# A nanobody against an acyl carrier protein

A phenylalanine stands out from a helix, flanked by acidic side chains, on our target, an acyl carrier protein from Bacteroidota.

Target: MERDELLEMAREEIFDKMHEFNYINNIEVIDDVREDSNLSSDLAMDIFDLLEVLMGIEEKMDIRIPDDVFGDKSVDELTVGIFVDMLYDWFKSK

Starting nanobody: QVQLQESGGGLVQAGGSLRLSCAASGNTSSIRFYGWYRQAPGKEREFVAAILNSGGTYYADSVKGRFTISRDNAKNTVYLQMNSLKPEDTAVYYCASSTREYWGQGTQVTVSS

In silico complex, binder last:
Amino acid sequence: MERDELLEMAREEIFDKMHEFNYINNIEVIDDVREDSNLSSDLAMDIFDLLEVLMGIEEKMDIRIPDDVFGDKSVDELTVGIFVDMLYDWFKSK
Amino acid sequence: QVQLQESGGGLVQAGGSLRLSCAASGNTSSIRFYGWYRQAPGKEREFVAAILNSGGTYYADSVKGRFTISRDNAKNTVYLQMNSLKPEDTAVYYCASSTREYWGQGTQVTVSS
Repeated sequence: MERDELLEMAREEIFDKMHEFNYINNIEVIDDVREDSNLSSDLAMDIFDLLEVLMGIEEKMDIRIPDDVFGDKSVDELTVGIFVDMLYDWFKSK
Repeated sequence: QVQLQESGGGLVQAGGSLRLSCAASGNTSSIRFYGWYRQAPGKEREFVAAILNSGGTYYADSVKGRFTISRDNAKNTVYLQMNSLKPEDTAVYYCASSTREYWGQGTQVTVSS
């Protein structure tokens, strides 16, 4: 899996999860989920949302990602790009 | 199906402590994490704390250092120990699981100044 493929998968999962809550974060189309979008301040995600996105990615890839892959980082420290980078780094290390 | 039941709320003076419990029953084997949300009157529901099956924990900035989430696997119970309570912590507290299928009735926490 290339990084670009993982990025698009992550953007789709975030969109699918957060689209129904667009009254808060103004997510109407997938293009609103940008690589530089902050998961908390731009997308209104909390840790439950993030972990559910992670589970969606696991299902699509048929793998198990460690629940603690992000260490002690909070959701407000993550952009879509950083989220994807950390997952991609983990994916390459296994 | 999973059922979550919150308890342990009450009235406490600022600076005091409370311990909330969330008893889980049903098919809990698929649950990967539990957490707490809270909702104050006229405000949106906000994240408080989460605990993963791996033991990792997450906290909202507003409660870090004051609240501790833990679990007792033998009892299928998640706890929220709340110390150094402030009037701003006044809210209904809800337990949630990784599926977010269930938002119970919650347990009221009221912190008087």

All structures and binding outcomes here are computed, not measured. Numbering is sequential along each chain rather than by an antibody scheme. Substitutions are always in the binder, and target residues are labelled as such. Each variant is built on, and compared with, the best design so far.

## Phe33 to Ile, Ala50 to Ser, Asn53 to Ser, Tyr58 to Ser

Q: Phe33, Ala50 and Tyr58 cover the target's hydrophobic Ile47, Phe48 and Leu51, while Asn53 grazes target Asp67. What is your verdict?

A: Neutral; predicted binding is about flat, so the starting design stays. Ile33 covers that patch and Ser53 hydrogen-bonds to target Asp67, perhaps offsetting the packing lost at 50 and 58.

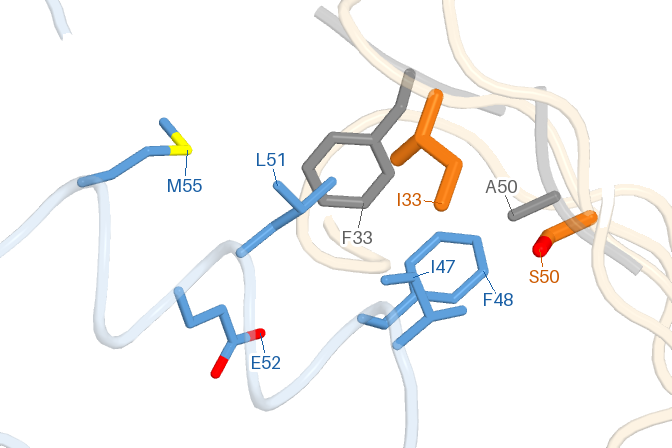
Phe33 to Ile and Ala50 to Ser near target Ile47, Phe48 and Leu51, with old side chains gray, new ones orange and target residues blue. Dashes in these pictures mark polar contacts in a single prediction; the text counts only contacts that most of the models share.

## Leu52 to Asn, Ser54 to Phe, Ser98 to Val, Thr99 to Glu

Q: Leu52 rests on target Asp67, which Ser54 grazes; Ser98 and Thr99 brush target Glu52. What happens to binding?

A: It is predicted to weaken, with no reliable pose. Glu99 may be repelled by target Glu52.

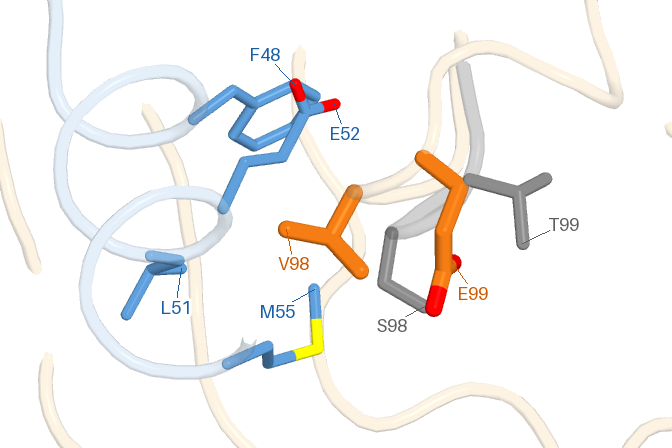
Ser98 to Val and Thr99 to Glu near target Phe48 and Glu52.

## Phe33 to Ser, Gly56 to Arg, Glu101 to Leu

Q: Phe33 lies against target Phe48 and Leu51; Gly56 and Glu101 make no lasting contact. Does binding go down?

A: No, predicted binding goes up, and these substitutions carry forward. The pose shifts: Ser33 hydrogen-bonds to target Glu52, and Leu101 meets target Phe21. In CDR2, Arg56 forms salt bridges with target Glu58 and Asp67 and hydrogen-bonds to the target's Ile65 backbone, despite target Arg64 nearby. A more positive binder plausibly suits this acidic surface.

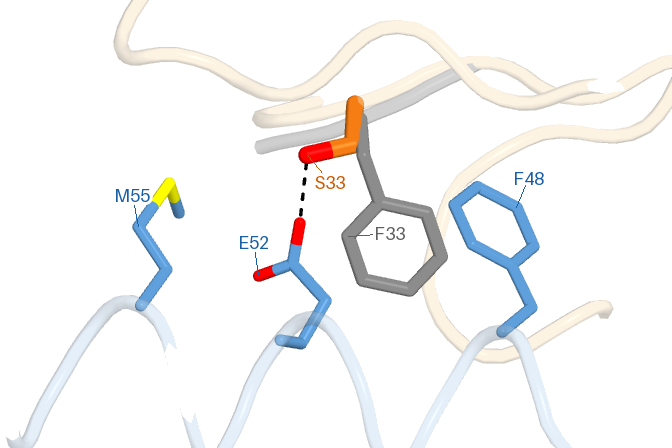
Phe33 to Ser near target Phe48 and Glu52, with the old binder laid onto the new pose.

## Arg32 to His, Ser33 to Asn, Arg56 to Ser

Q: Arg32 and Ser33 now engage target Glu52, and Arg56 bridges target Glu58 and Asp67. Is affinity likely to rise or fall?

A: It is predicted to fall sharply. Asn33 keeps the hydrogen bond, but His32 loses contact and Ser56 only hydrogen-bonds to target Arg64. The missing salt bridges probably matter.

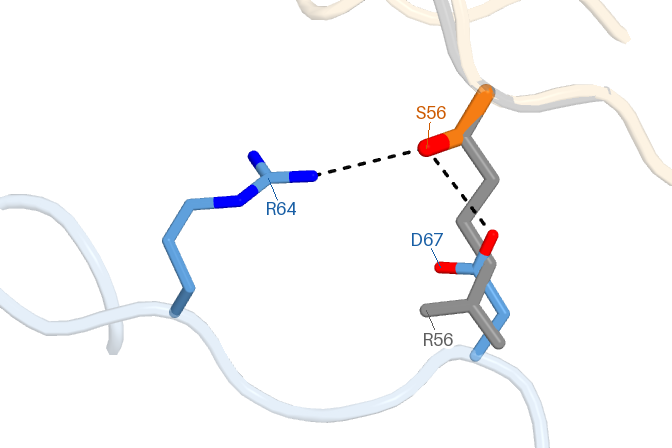
Arg56 to Ser near target Arg64 and Asp67, with the old binder laid onto the new pose.

## Ser33 to Arg, Tyr34 to Phe, Leu52 to Arg, Leu101 to Ile

Q: Ser33 and, faintly, Tyr34 touch target Phe48; Leu52 covers target Leu51 and Met55, and Leu101 target Phe21. How is the favourability of binding affected?

A: It drops steeply in the prediction, and the pose is uncertain. Arginines may be too bulky and polar for these hydrophobic neighbours.

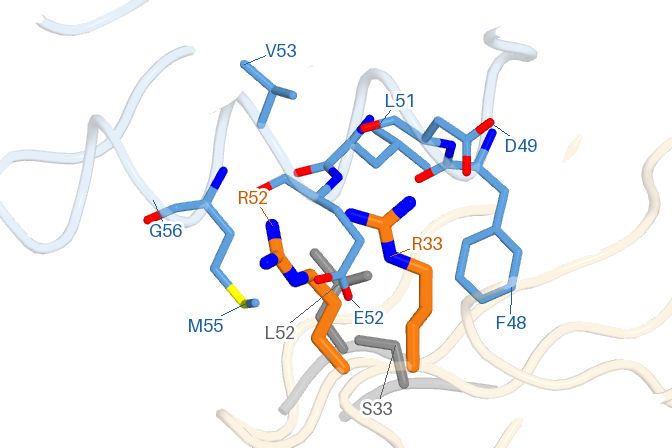
Ser33 to Arg and Leu52 to Arg, laid onto the earlier pose near target Phe48, Leu51 and Met55.

## Tyr34 to Trp, Arg56 to Glu, Tyr58 to Ser, Ser97 to Asn

Q: Tyr34 and Ser97 skim target Phe48, Arg56 holds its salt bridges, and Tyr58 covers target Ile47 and Leu51. How would binding shift?

A: It would likely weaken greatly; no dependable pose emerges. Glu56 would face the target's Glu58 and Asp67, presumably trading attraction for repulsion.

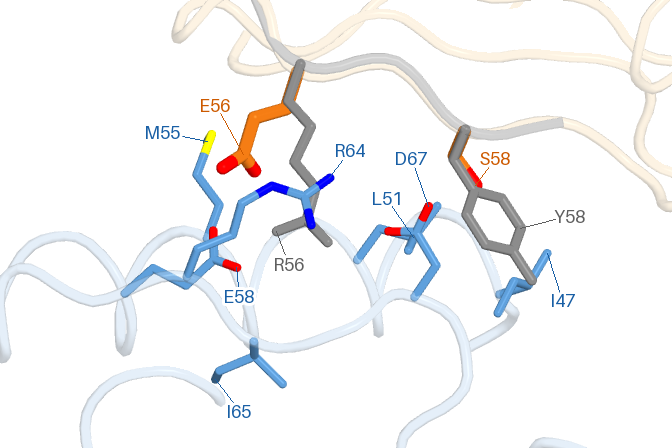
Arg56 to Glu and Tyr58 to Ser, laid onto the earlier pose near target Leu51, Glu58 and Asp67.

## Asn53 to Arg, Tyr58 to Ser, Thr99 to Ser

Q: Asn53 leans on target Met55, Tyr58 on target Ile47 and Leu51, and Thr99 on target Lys17 and Phe21. What is your verdict?

A: Favourable; predicted binding rises, and this becomes the best design so far. Arg53 forms a salt bridge with target Glu59. In CDR3, Ser99 hydrogen-bonds to target Lys17 and, through its backbone, target Glu52. These gains seem to outweigh Ser58's reduced packing.

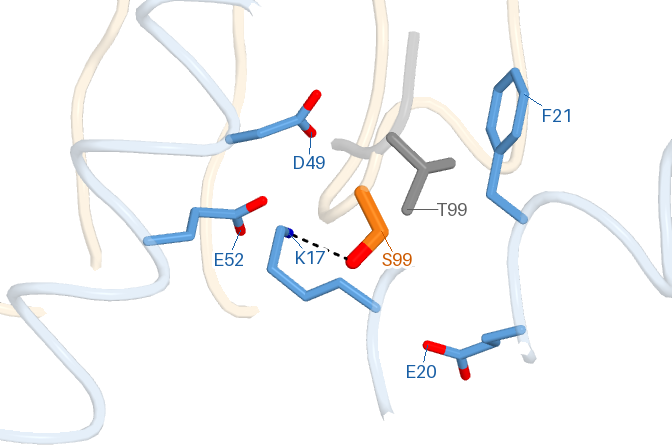
Thr99 to Ser near target Lys17, Phe21 and Glu52.

## Arg56 to Leu, Ser58 to Asn, Ser99 to Leu, Arg100 to Gln

Q: Arg56 and Ser99 make the polar contacts just described, Ser58 grazes target Leu51, and Arg100 bridges target Asp46 and Asp49. What happens to binding?

A: It is predicted to get much weaker, without a trustworthy pose. Neutral replacements cannot form the arginines' salt bridges, a likely cause.

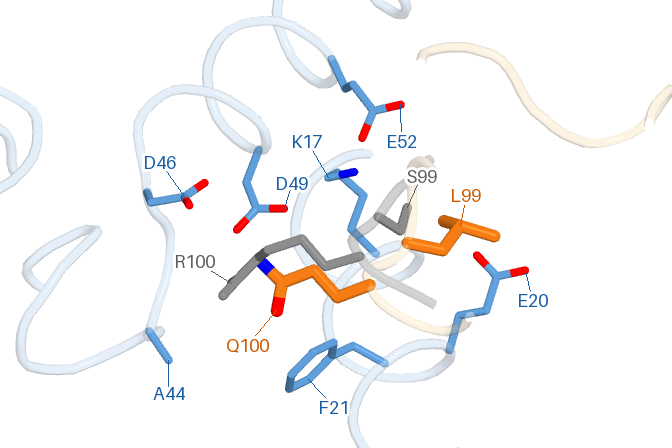
Arg100 to Gln and Ser99 to Leu, laid onto the earlier pose near target Lys17, Asp46 and Asp49.

## Arg32 to Lys, Arg56 to Ser, Ser99 to Thr, Arg100 to Tyr

Q: Arg32 sits near the like-charged target Lys17, Ser99 bonds to that lysine, and Arg56 and Arg100 pair with target acids. Does binding go down?

A: Yes, heavily in the prediction, and no convincing pose appears. Again, removing both salt-bridging arginines probably outweighs the conservative substitutions.

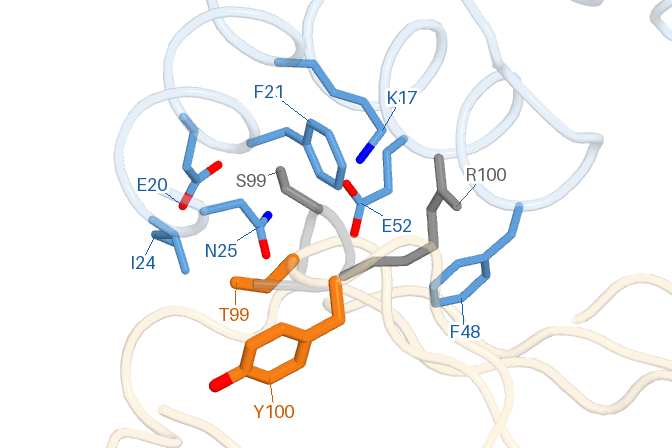
Arg100 to Tyr and Ser99 to Thr near target Lys17, Phe21 and Phe48.

## Thr28 to Pro, Ser30 to Gly, Ala50 to Val, Ser58 to Tyr

Q: Thr28 and Ser30 in CDR1 make no lasting contact, Ala50 touches target Phe48, and Ser58 grazes target Leu51. Is affinity likely to rise or fall?

A: It is predicted to rise, and all these substitutions are kept. Val50 rests on target Phe48, and the restored Tyr58 covers target Leu51 and hydrogen-bonds to target Asp67. Binder Ser98 gains a hydrogen bond to target Glu52. Fuller packing may help; contacts reveal no role for Pro28 or Gly30.

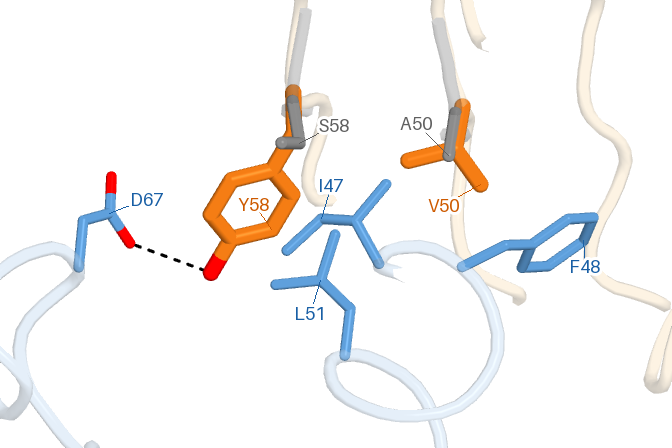
Ser58 to Tyr and Ala50 to Val near target Phe48, Leu51 and Asp67.

## Gly30 to Ser, Arg53 to Asn, Arg56 to Gly, Ser99 to Thr

Q: Gly30 makes no steady contact, Arg53 and Arg56 pair with target acids, and Ser99 bonds to target Lys17 and Glu52. How is the favourability of binding affected?

A: Its predicted value falls a long way. Asn53 retains only packing on target Met55, Gly56 hardly reaches target Asp67, and Thr99 simply rests on target Lys17. Losing these polar links probably explains it.

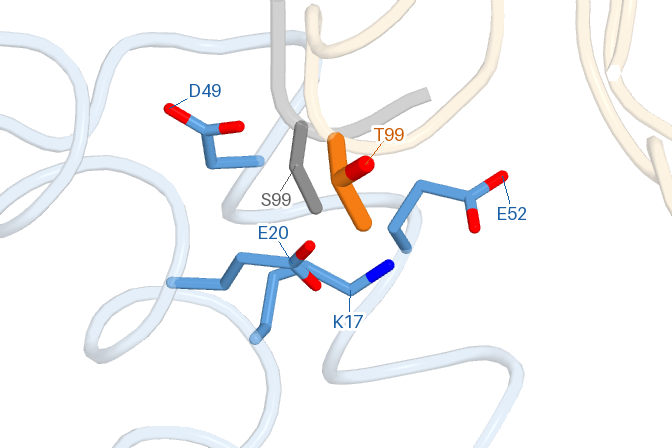
Ser99 to Thr near target Lys17 and Glu52.

## Gly35 to Ile, Val50 to Ala, Arg53 to Asn

Q: Gly35 skims target Phe48, Val50 presses on it, and Arg53 bridges to target Glu59. How would binding shift?

A: It would likely weaken severely, with the pose unresolved. Ala50 and Asn53 both featured in earlier best designs, so suspicion falls on Ile35 crowding target Phe48.

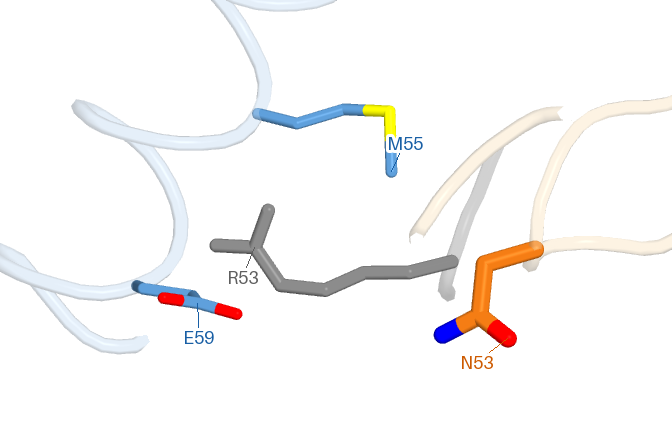
Arg53 to Asn near target Met55 and Glu59.

## Ser33 to Lys, Gly35 to Arg, Val50 to Phe, Ser54 to His

Q: Ser33, Gly35 and Val50 border target Phe48, and Ser54 touches target Met55. What is your verdict?

A: Very unfavourable; predicted binding plunges and no firm pose results. Larger side chains may fill the space the target's ring needs.

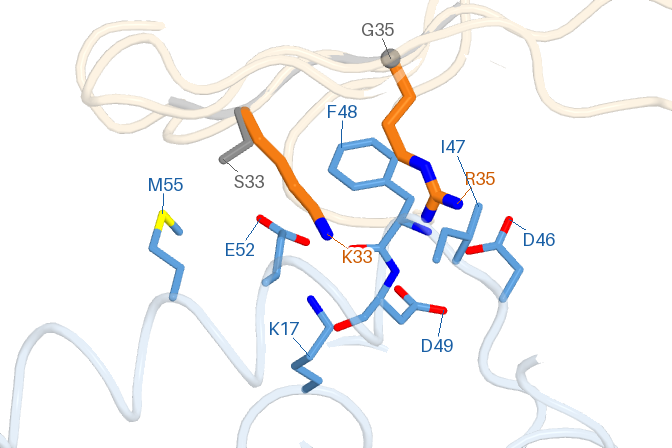
Ser33 to Lys and Gly35 to Arg, laid onto the earlier pose near target Phe48 and Glu52.

## Val50 to Tyr, Arg56 to Ile, Ser99 to Lys

Q: Val50 meets target Phe48, Arg56 bridges target Glu58 and Asp67, and Ser99 bonds to target Lys17. What happens to binding?

A: It is predicted to get far weaker, with no credible pose. Crowding at 50, lost salt bridges at 56 and repulsion from target Lys17 could each contribute.

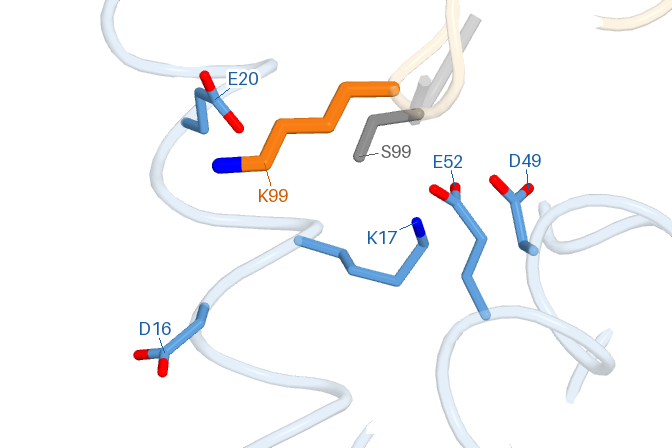
Ser99 to Lys, laid onto the earlier pose near target Lys17 and Glu52.

## Gly35 to Asp, Leu52 to Phe, Leu101 to Tyr

Q: Gly35 skims target Phe48, Leu52 covers target Leu51 and Met55, and Leu101 lies on target Glu20 and Phe21. Does binding go down?

A: Yes, steeply in the prediction, and the pose is unreliable. Asp35 might bury a charge beside target Phe48, and the new rings may not fit.

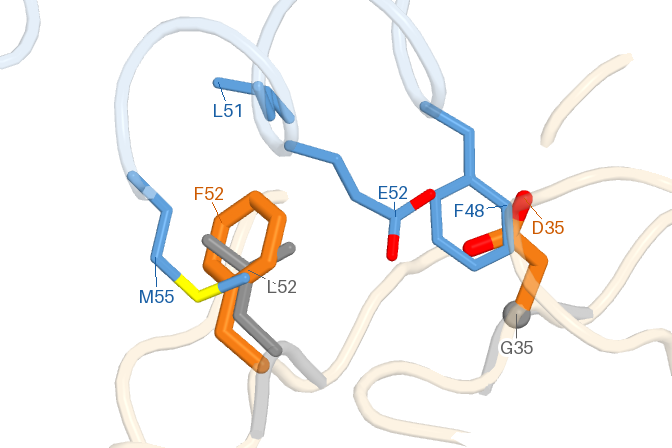
Leu52 to Phe and Gly35 to Asp, laid onto the earlier pose near target Phe48, Leu51 and Met55.

## Ser54 to Thr, Ser99 to Asp, Tyr102 to Phe

Q: Ser54 touches target Met55, Ser99 bonds to target Lys17 and Glu52, and Tyr102 brushes target Ile24. Is affinity likely to rise or fall?

A: It is predicted to fall. Thr54 keeps its contact, Phe102 has none that lasts, and Asp99 only grazes target Lys17 and Phe21. Binder Ser98 and Arg100 also lose hydrogen bonds, suggesting that Asp99 unsettles CDR3 among the target's acids.

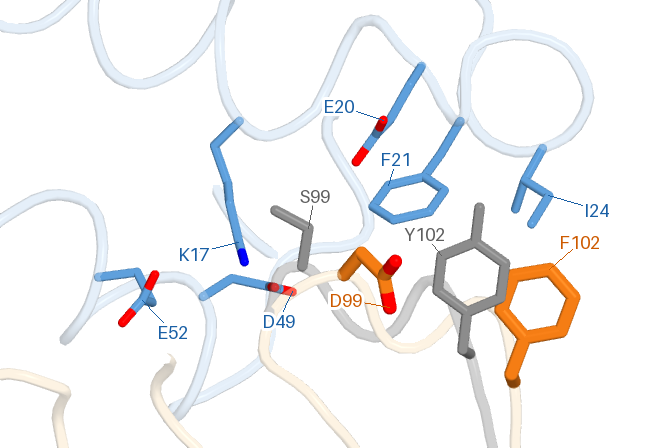
Ser99 to Asp and Tyr102 to Phe near target Lys17, Ile24 and Glu52.

## What this target wants

The best design overall carries Pro28, Gly30, Ser33, Val50, Arg53, Arg56, Ser99 and Leu101. Its modelled interface is confident, and its predicted binding is far better than the starting design's.

Final nanobody: QVQLQESGGGLVQAGGSLRLSCAASGNPSGIRSYGWYRQAPGKEREFVAVILRSGRTYYADSVKGRFTISRDNAKNTVYLQMNSLKPEDTAVYYCASSSRLYWGQGTQVTVSS

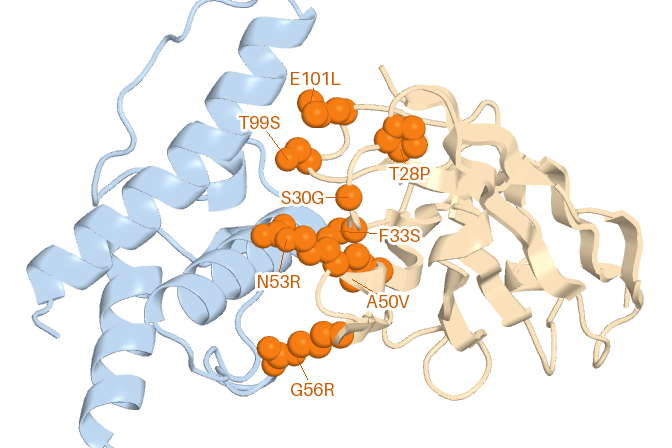
The final complex, target pale blue and binder pale orange, with side chains that differ from the start as orange spheres.

Substitutions always came in groups, so individual roles are inferred. The predictions favour arginines facing the target's acids: Arg53 at Glu59, Arg56 at Glu58 and Asp67, and Arg100 at Asp46 and Asp49. Around target Phe48, they favour the binder's compact Ser33, Gly35 and Val50, with framework Tyr37 hydrogen-bonding to target Asp46.

They also favour hydrophobic cover from binder Leu52 and Tyr58 on target Leu51, and from Leu101 on target Phe21. Small hydroxyl side chains at binder 33, 98 and 99 suit target Glu52 and Lys17.

The predictions argue against removing the salt-bridging arginines, putting acids at binder 56 or 99, and adding bulk or charge beside target Phe48.